Interviewer: The target is a secretion system C-terminal sorting domain-containing protein from unclassified Bacteroidota: MDQELDPGTHRFRLQQKDLDGSTSLSGVETVDVGLDEAVRLSTPAPNPTTGTATLEFGVKTSTEVTVSVYNVLGQRVQTLYQGTPQADQVRDVTVDASSLPSGVYFVRMKADGQTATQRLTVVR

The starting nanobody, numbered sequentially like the target, is: EVQLVESGGGLVQPGGSLRLSCAASGGSISSDVMGWFRQAPGKEREFVAAIDVRYGVPAYADSVKGRFTISADNSKNTAYLQMNSLKPEDTAVYYCAKISDSLKPDWGQGTLVTVSS

In silico complex, binder last:
């Protein structure tokens, strides 16, 4: 418990700076992000994956959010999150790729009519 | 702007083989998903195969597994579909696609494959 203070303190400060660095979301006004500016979805890690992959997501305004996995036919094969997260809160979602055949998948976030999409490759 | 040109279609007897090619220009395929779809008369376009070119990872429709092989050659900027043990049910116009992160494919013009006695 006592040794946790030093590592915990550093992690909390880094997380606070990451949360304060949420303005870096505005620096991602590229073509893809510009189409879905109110939403952020990280690249999955690991990618490719053999078992699980984790993404981070967030919204600028608290709204209904759905994060789902789609195959190349556009069929939904998993729902990873559905809810109303707080604005500027970074959340993790995990893809269970162990139940998916090898191939190409897309993780798509929808929030208030806006979308963000990331590609995930499953290998076995 | 990427342009996709399919070739290799034709008339073949049941049990025969064909190799389709999809040559891309206007951009590299090396980090893309390349796919093959087909459309038979009076039917909707259906998925056949896709490959994540960066990792060499393929996916196939159940109806073609074990008979068709998708591949890519980065040096030629070309995706291929090797079709073996062809059946009359494989008769269709075959389309190459670049499948983007928006799930909206860019399509080629199509090449006709006819499997008939």
């Amino acid at each position: 418990m006592d040794q946790e203070l030093d590592p915990g303190t550093h992690r909390f400060r880094l997380q606070q700076k990451d949360l304060d660095g949420s303005t870096s979301l505005s620096g991602v006004e590229t073509v893809d992000v510009g189409l879905d500016e109110a939403v952020r979805l990280s690249t999955p890690a690991p990618n490719p994956t053999t078992g699980t992959a984790t993404l981070e997501f967030g919204v600028k305004t608290s709204t209904e959010v759905t994060v789902s996995v789609y195959n190349v036919l556009g069929q939904r094969v998993q729902t990873l999150y559905q809810g109303t997260p707080q604005a500027d809160q970074v959340r993790d979602v995990t893809v269970d790729a162990s139940s998916l055949p090898s191939g190409v998948y897309f993780v798509r976030m929808k929030a208030d009519g806006q979308t963000a999409t990331q590609r995930l490759t499953v290998v076995r | 702007e990427v342009q996709l040109v399919e070739s290799g279609g034709g008339l073949v007897q049941p049990g025969g083989s064909l190799r389709l090619s999809c040559a891309a220009s206007g951009g590299s395929i090396s980090s893309d998903v390349m796919g093959w779809f087909r459309q038979a008369p009076g039917k909707e376009r259906e998925f056949v195969a896709a490959i994540d070119v960066r990792y060499g990872v393929p996916a196939y429709a159940d109806s073609v597994k074990g008979r068709f092989t998708i591949s890519a050659d980065n040096s030629k900027n070309t995706a291929y579909l090797q079709m073996n043990s062809l059946k009359p049910e494989d008769t269709a116009v075959y389309y190459c696609a670049k499948i983007s992160d928006s799930l909206k494919p860019d399509w080629g013009q199509g090449t006709l494959v006819t499997v008939s006695s």

Designer: All structures and binding effects here are computed estimates, untested by experiment.

Interviewer: Does D52W with D101W make the nanobody a better binder?

Designer: No, a far worse one is predicted. Binder D52 forms a salt bridge with target R119 and hydrogen-bonds to target T121, while binder D101 contacts target T117. With both aspartates replaced by bulky, uncharged tryptophans, no reliable pose emerges, and neither replacement can be blamed alone.

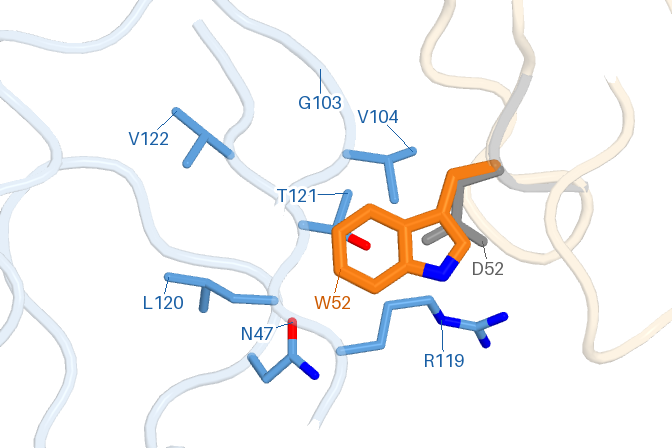
D52W overlaid on the earlier pose near target V104, R119 and T121, with the old side chain gray, the new orange and target residues blue. Throughout, dashed lines are the polar contacts of just the one model drawn; the text counts only contacts that most of the models share.

Interviewer: If built, would S100G beat the incumbent, still the starting design?

Designer: Probably not; they are predicted to be even. Either residue only grazes target F106, and a new contact between binder L103 and target R108 brings no evident gain. S100 stays.

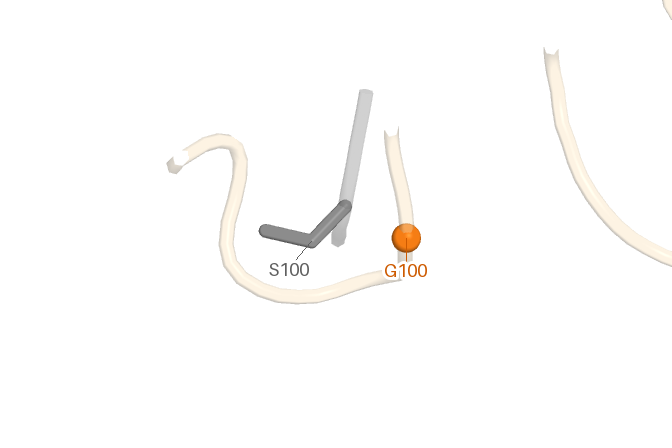
S100G, with the old binder overlaid on the new pose and no target residue close enough to draw.

Interviewer: Is P105Y an improvement or a regression?

Designer: A predicted improvement, so it is carried forward. This CDR3 proline has no lasting contact, whereas tyrosine hydrogen-bonds to the backbone of target V72, a plausible source of the gain. Binder D101 also trades its backbone hydrogen bond to target T117 for a salt bridge with target R119.

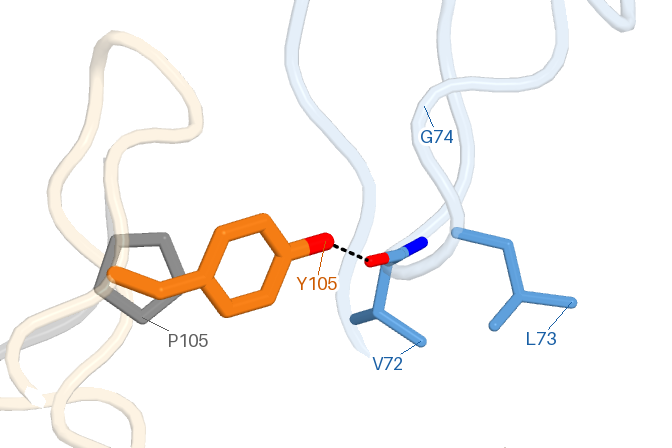
P105Y beside target V72, L73 and G74.

Interviewer: Would D52N with D101S disrupt binding?

Designer: Yes, severely, by prediction. The incumbent's D52 bonds to target T121 and its D101 to target R119, but the variant has no dependable pose. These replacements are small, so lost negative charge is a likelier cause than crowding.

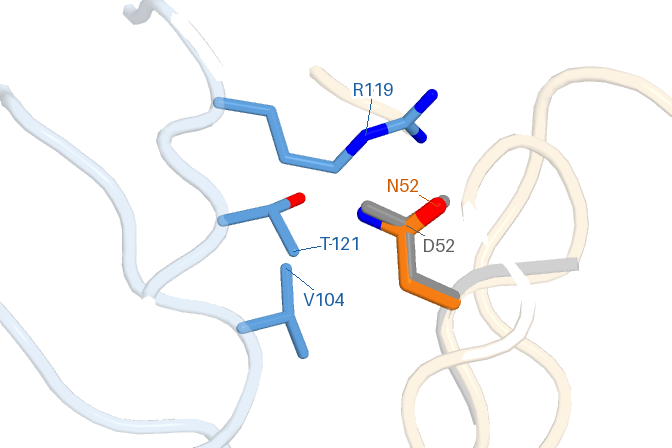
D52N overlaid on the earlier pose, with target V104, R119 and T121.

Interviewer: Does D101K alone hurt or help?

Designer: It hurts predicted binding. Lysine touches target T117 and Q118 and bonds to the former's backbone, but gives up the salt bridge with target R119. An acid apparently suits that positive neighbor better.

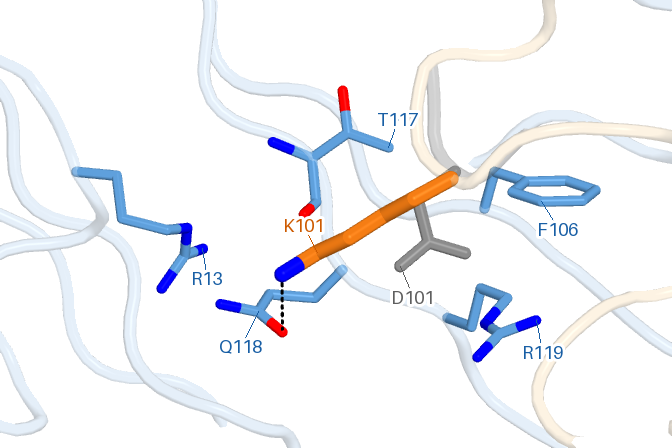
D101K with target T117, Q118 and R119.

Interviewer: Does S102D make a better binder?

Designer: Yes, in the predictions, and it joins the incumbent. Neither serine nor aspartate holds a consistent target contact at this step, so the contacts leave the gain unexplained.

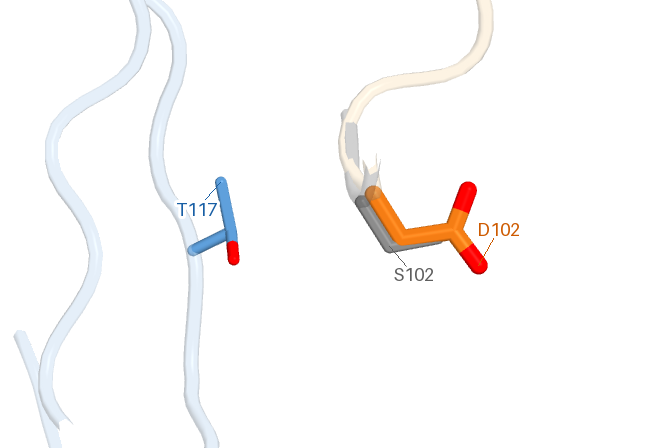
S102D near target T117.

Interviewer: Would an A50Q variant beat that incumbent?

Designer: Probably not; it is expected to fall short. This CDR2 alanine only brushes target V72, while glutamine meets target V72, G103 and V104, bonding to the V104 backbone. However, binder F47 loses target L73 and binder Y55 loses target T121, suggesting that the longer side chain unsettles its surroundings.

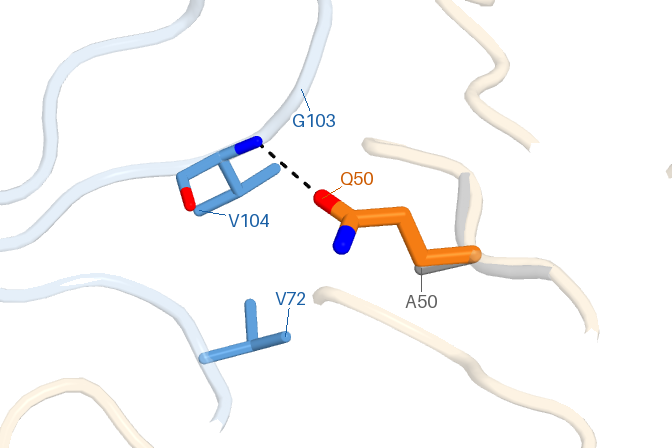
A50Q, old binder overlaid on the new pose, with target V72, G103 and V104.

Interviewer: Is R54Y an improvement or a regression?

Designer: Neither; computed binding is on par, so R54 stays. Tyrosine removes a positive charge near target R119 but finds no stable contact itself. Binder Y55 gains a bond to target N47's backbone while binder L103 loses target V72, perhaps cancelling any benefit.

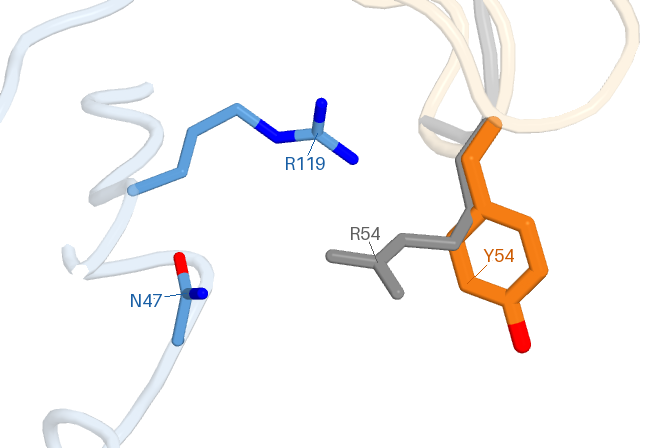
R54Y near target N47 and R119.

Interviewer: Would Y105F disrupt binding?

Designer: Yes, modelled binding weakens. Without the hydroxyl, the hydrogen bond to target V72's backbone disappears, and binder L103 also loses touch with that valine. The ring alone seems insufficient.

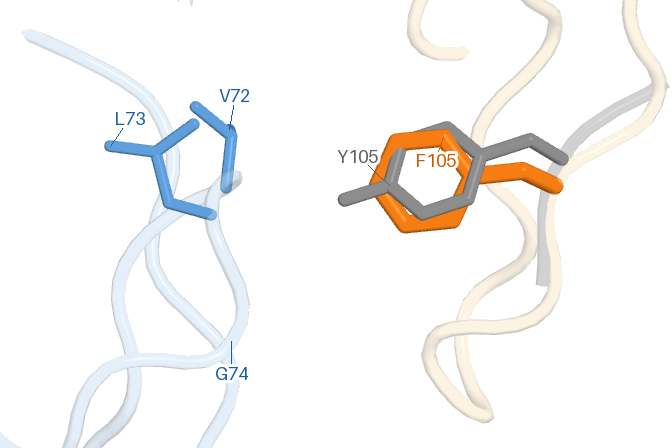
Y105F beside target V72, L73 and G74.

Interviewer: Does Y55L with L103Y hurt or help?

Designer: The pair is predicted to hurt. Binder Y55 rests against target N47, P48 and T121, which leucine hardly reaches. Binder Y103 keeps target Y70 and F106, swaps V72 for R108, and bonds to the target backbone at N71 and G74. The pose shifts, bringing in binder F37 and A59. This step cannot separate the replacements' effects.

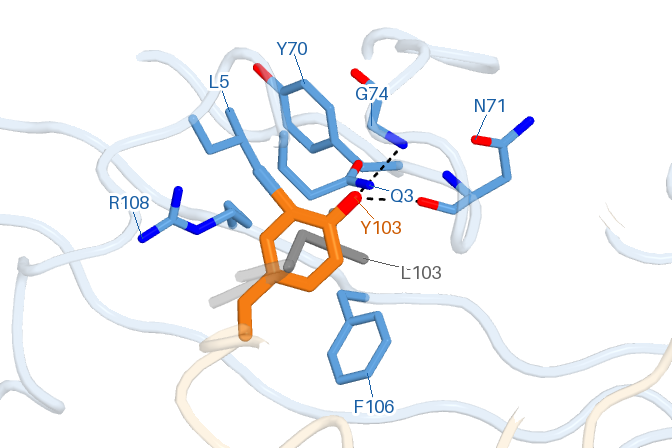
L103Y, old binder overlaid on the new pose, with target Y70, N71, G74, F106 and R108.

Interviewer: Does D32S with Y55V make a better binder?

Designer: No, a far worse one, by prediction. Binder position 32 skims target R119 either way. Valine keeps target T121 but loses N47 and P48, and binder L103 loses target V72. The missing ring, the missing charge or both could be responsible.

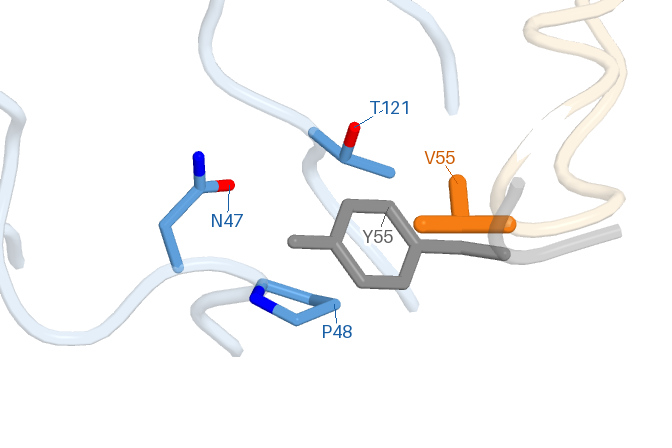
Y55V with target N47, P48 and T121.

Interviewer: Would L103Y by itself beat the incumbent?

Designer: Probably not; its computed binding falls short. Tyrosine again bonds to the backbone of target N71 and G74 and reaches R108, while giving up V72. Leucine's nonpolar fit may be worth more than those hydrogen bonds.

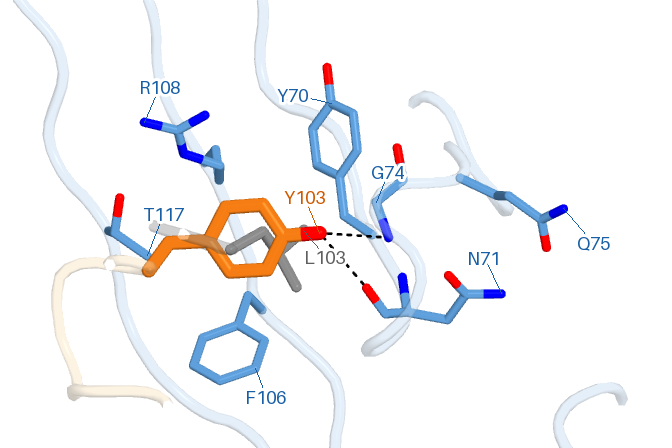
L103Y alone, old binder overlaid on the new pose, with target Y70, N71, G74, F106 and R108.

Interviewer: Is Y55T an improvement or a regression?

Designer: A predicted regression. Threonine loses tyrosine's hold on target N47, P48 and T121, and the pose shifts. Contacts appear elsewhere, but binder D52 loses its bond to target T121 and binder L103 leaves target V72. The ring probably helps seat CDR2.

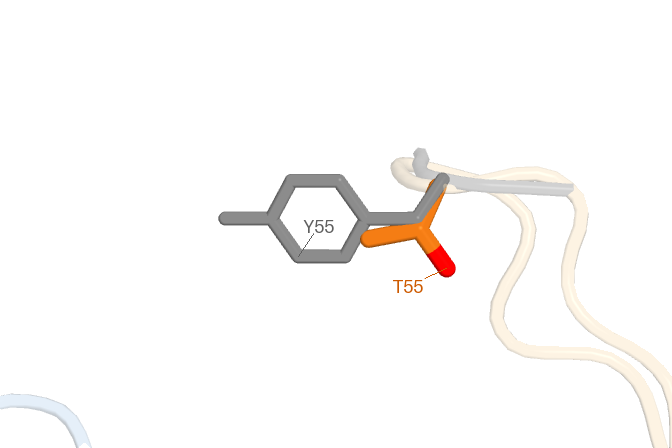
Y55T, old binder overlaid on the new pose, with no target residue close enough to draw.

Interviewer: Would P58A with A59E disrupt binding?

Designer: No, predicted binding improves, and both are kept. The original residues only brush target S102 and G103. Binder A58 remains peripheral, but E59 lies against target V72 and G103 and hydrogen-bonds to target V104's backbone. That bond may contribute, though neither replacement is tested alone.

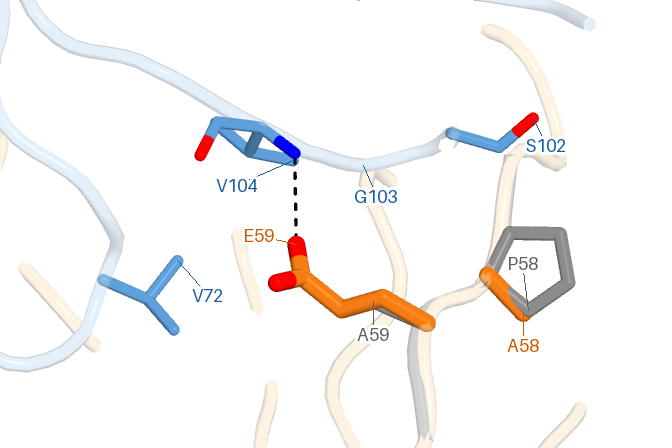
P58A and A59E, old binder overlaid on the new pose, with target V72, S102, G103 and V104.

Interviewer: Does Y55R hurt or help?

Designer: It hurts predicted binding greatly. Arginine retains target N47, P48 and T121, even bonding to the N47 backbone, but places positive charge near target R119, which likely repels it. Binder D52 also loses target V104, and binder L103 loses target V72.

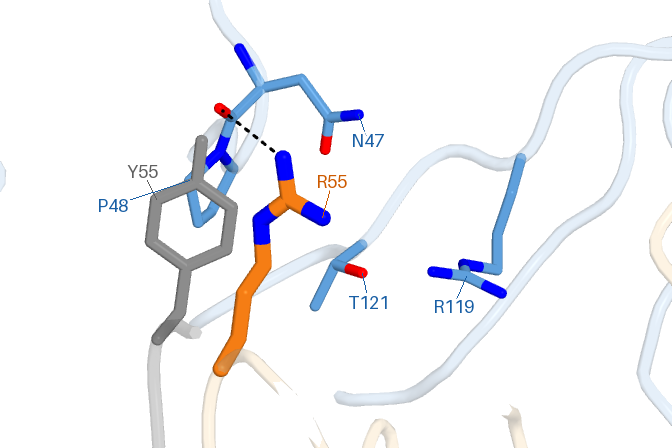
Y55R with target N47, P48, R119 and T121.

Interviewer: Does L103W make a better binder?

Designer: No, a worse one is expected. Tryptophan keeps target Y70, G74 and F106 and adds R108 and T117, but loses V72, as tyrosine does. Binder D102 also loses the backbone hydrogen bond it now makes to target R108. Large rings seem to fit less well here.

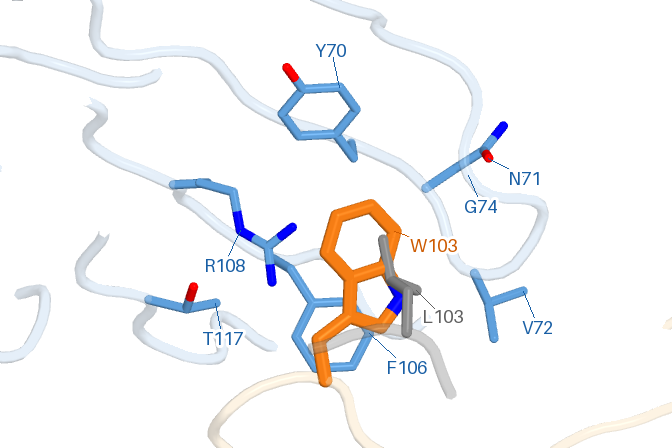
L103W among target Y70, V72, G74, F106, R108 and T117.

Interviewer: Would a Y105R variant beat the incumbent?

Designer: Probably not; they are modelled as even, so Y105 stays. Arginine also hydrogen-bonds to target V72's backbone. Given phenylalanine's result, that bond appears to matter more than aromaticity.

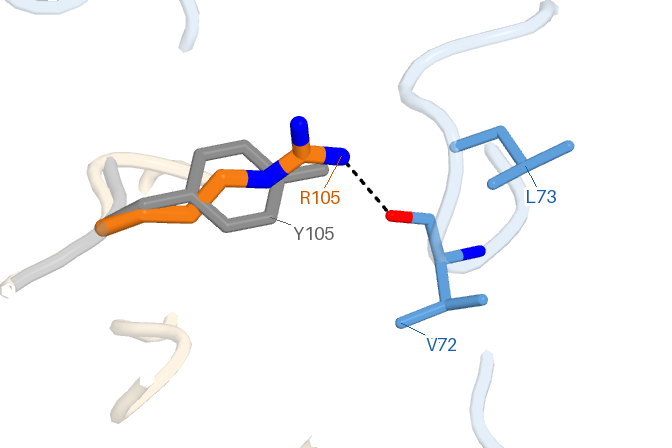
Y105R, old binder overlaid on the new pose, with target V72 and L73.

Interviewer: Which design is best overall?

Designer: The one carrying P58A, A59E, S102D and P105Y. Its interface is confidently modelled, and it is predicted to bind far better than the start: EVQLVESGGGLVQPGGSLRLSCAASGGSISSDVMGWFRQAPGKEREFVAAIDVRYGVAEYADSVKGRFTISADNSKNTAYLQMNSLKPEDTAVYYCAKISDDLKYDWGQGTLVTVSS

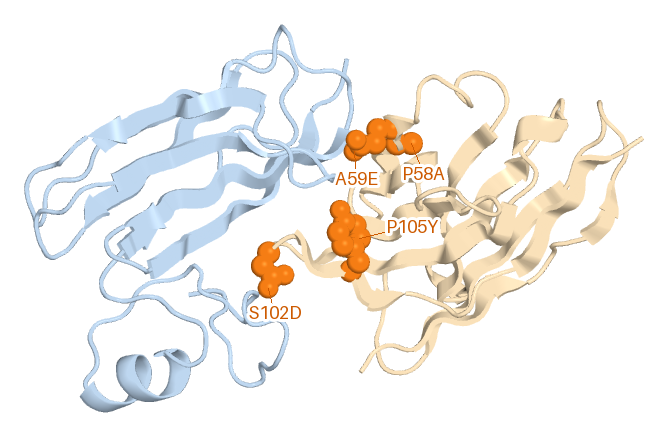
The final complex, target pale blue and binder pale orange, with side chains that differ from the start as orange spheres.

Interviewer: What does this target want from a binder?

Designer: The predictions favor acids at binder positions 52 and 101, both pairing with target R119, and tyrosine at 55, against target N47, P48 and T121. They favor leucine at binder 103 for the largely nonpolar patch of target Y70, V72, G74 and F106. Binder V33 and F47 add hydrophobic contact, though neither is varied.

Exposed target backbone offers further grip. Binder 105 does best with a long hydrogen-bond donor, tyrosine or arginine, reaching target V72, while binder E59, favored together with A58, reaches target V104. Aspartate is preferred to serine at binder 102, for less clear reasons.

On the binder, the predictions disfavor positive charge at 55 or 101, removing the acids at 52 and 101 together, shrinking 55, glutamine at 50, phenylalanine at 105 and large rings at 103. Extra contacts often fail to pay when they displace existing ones.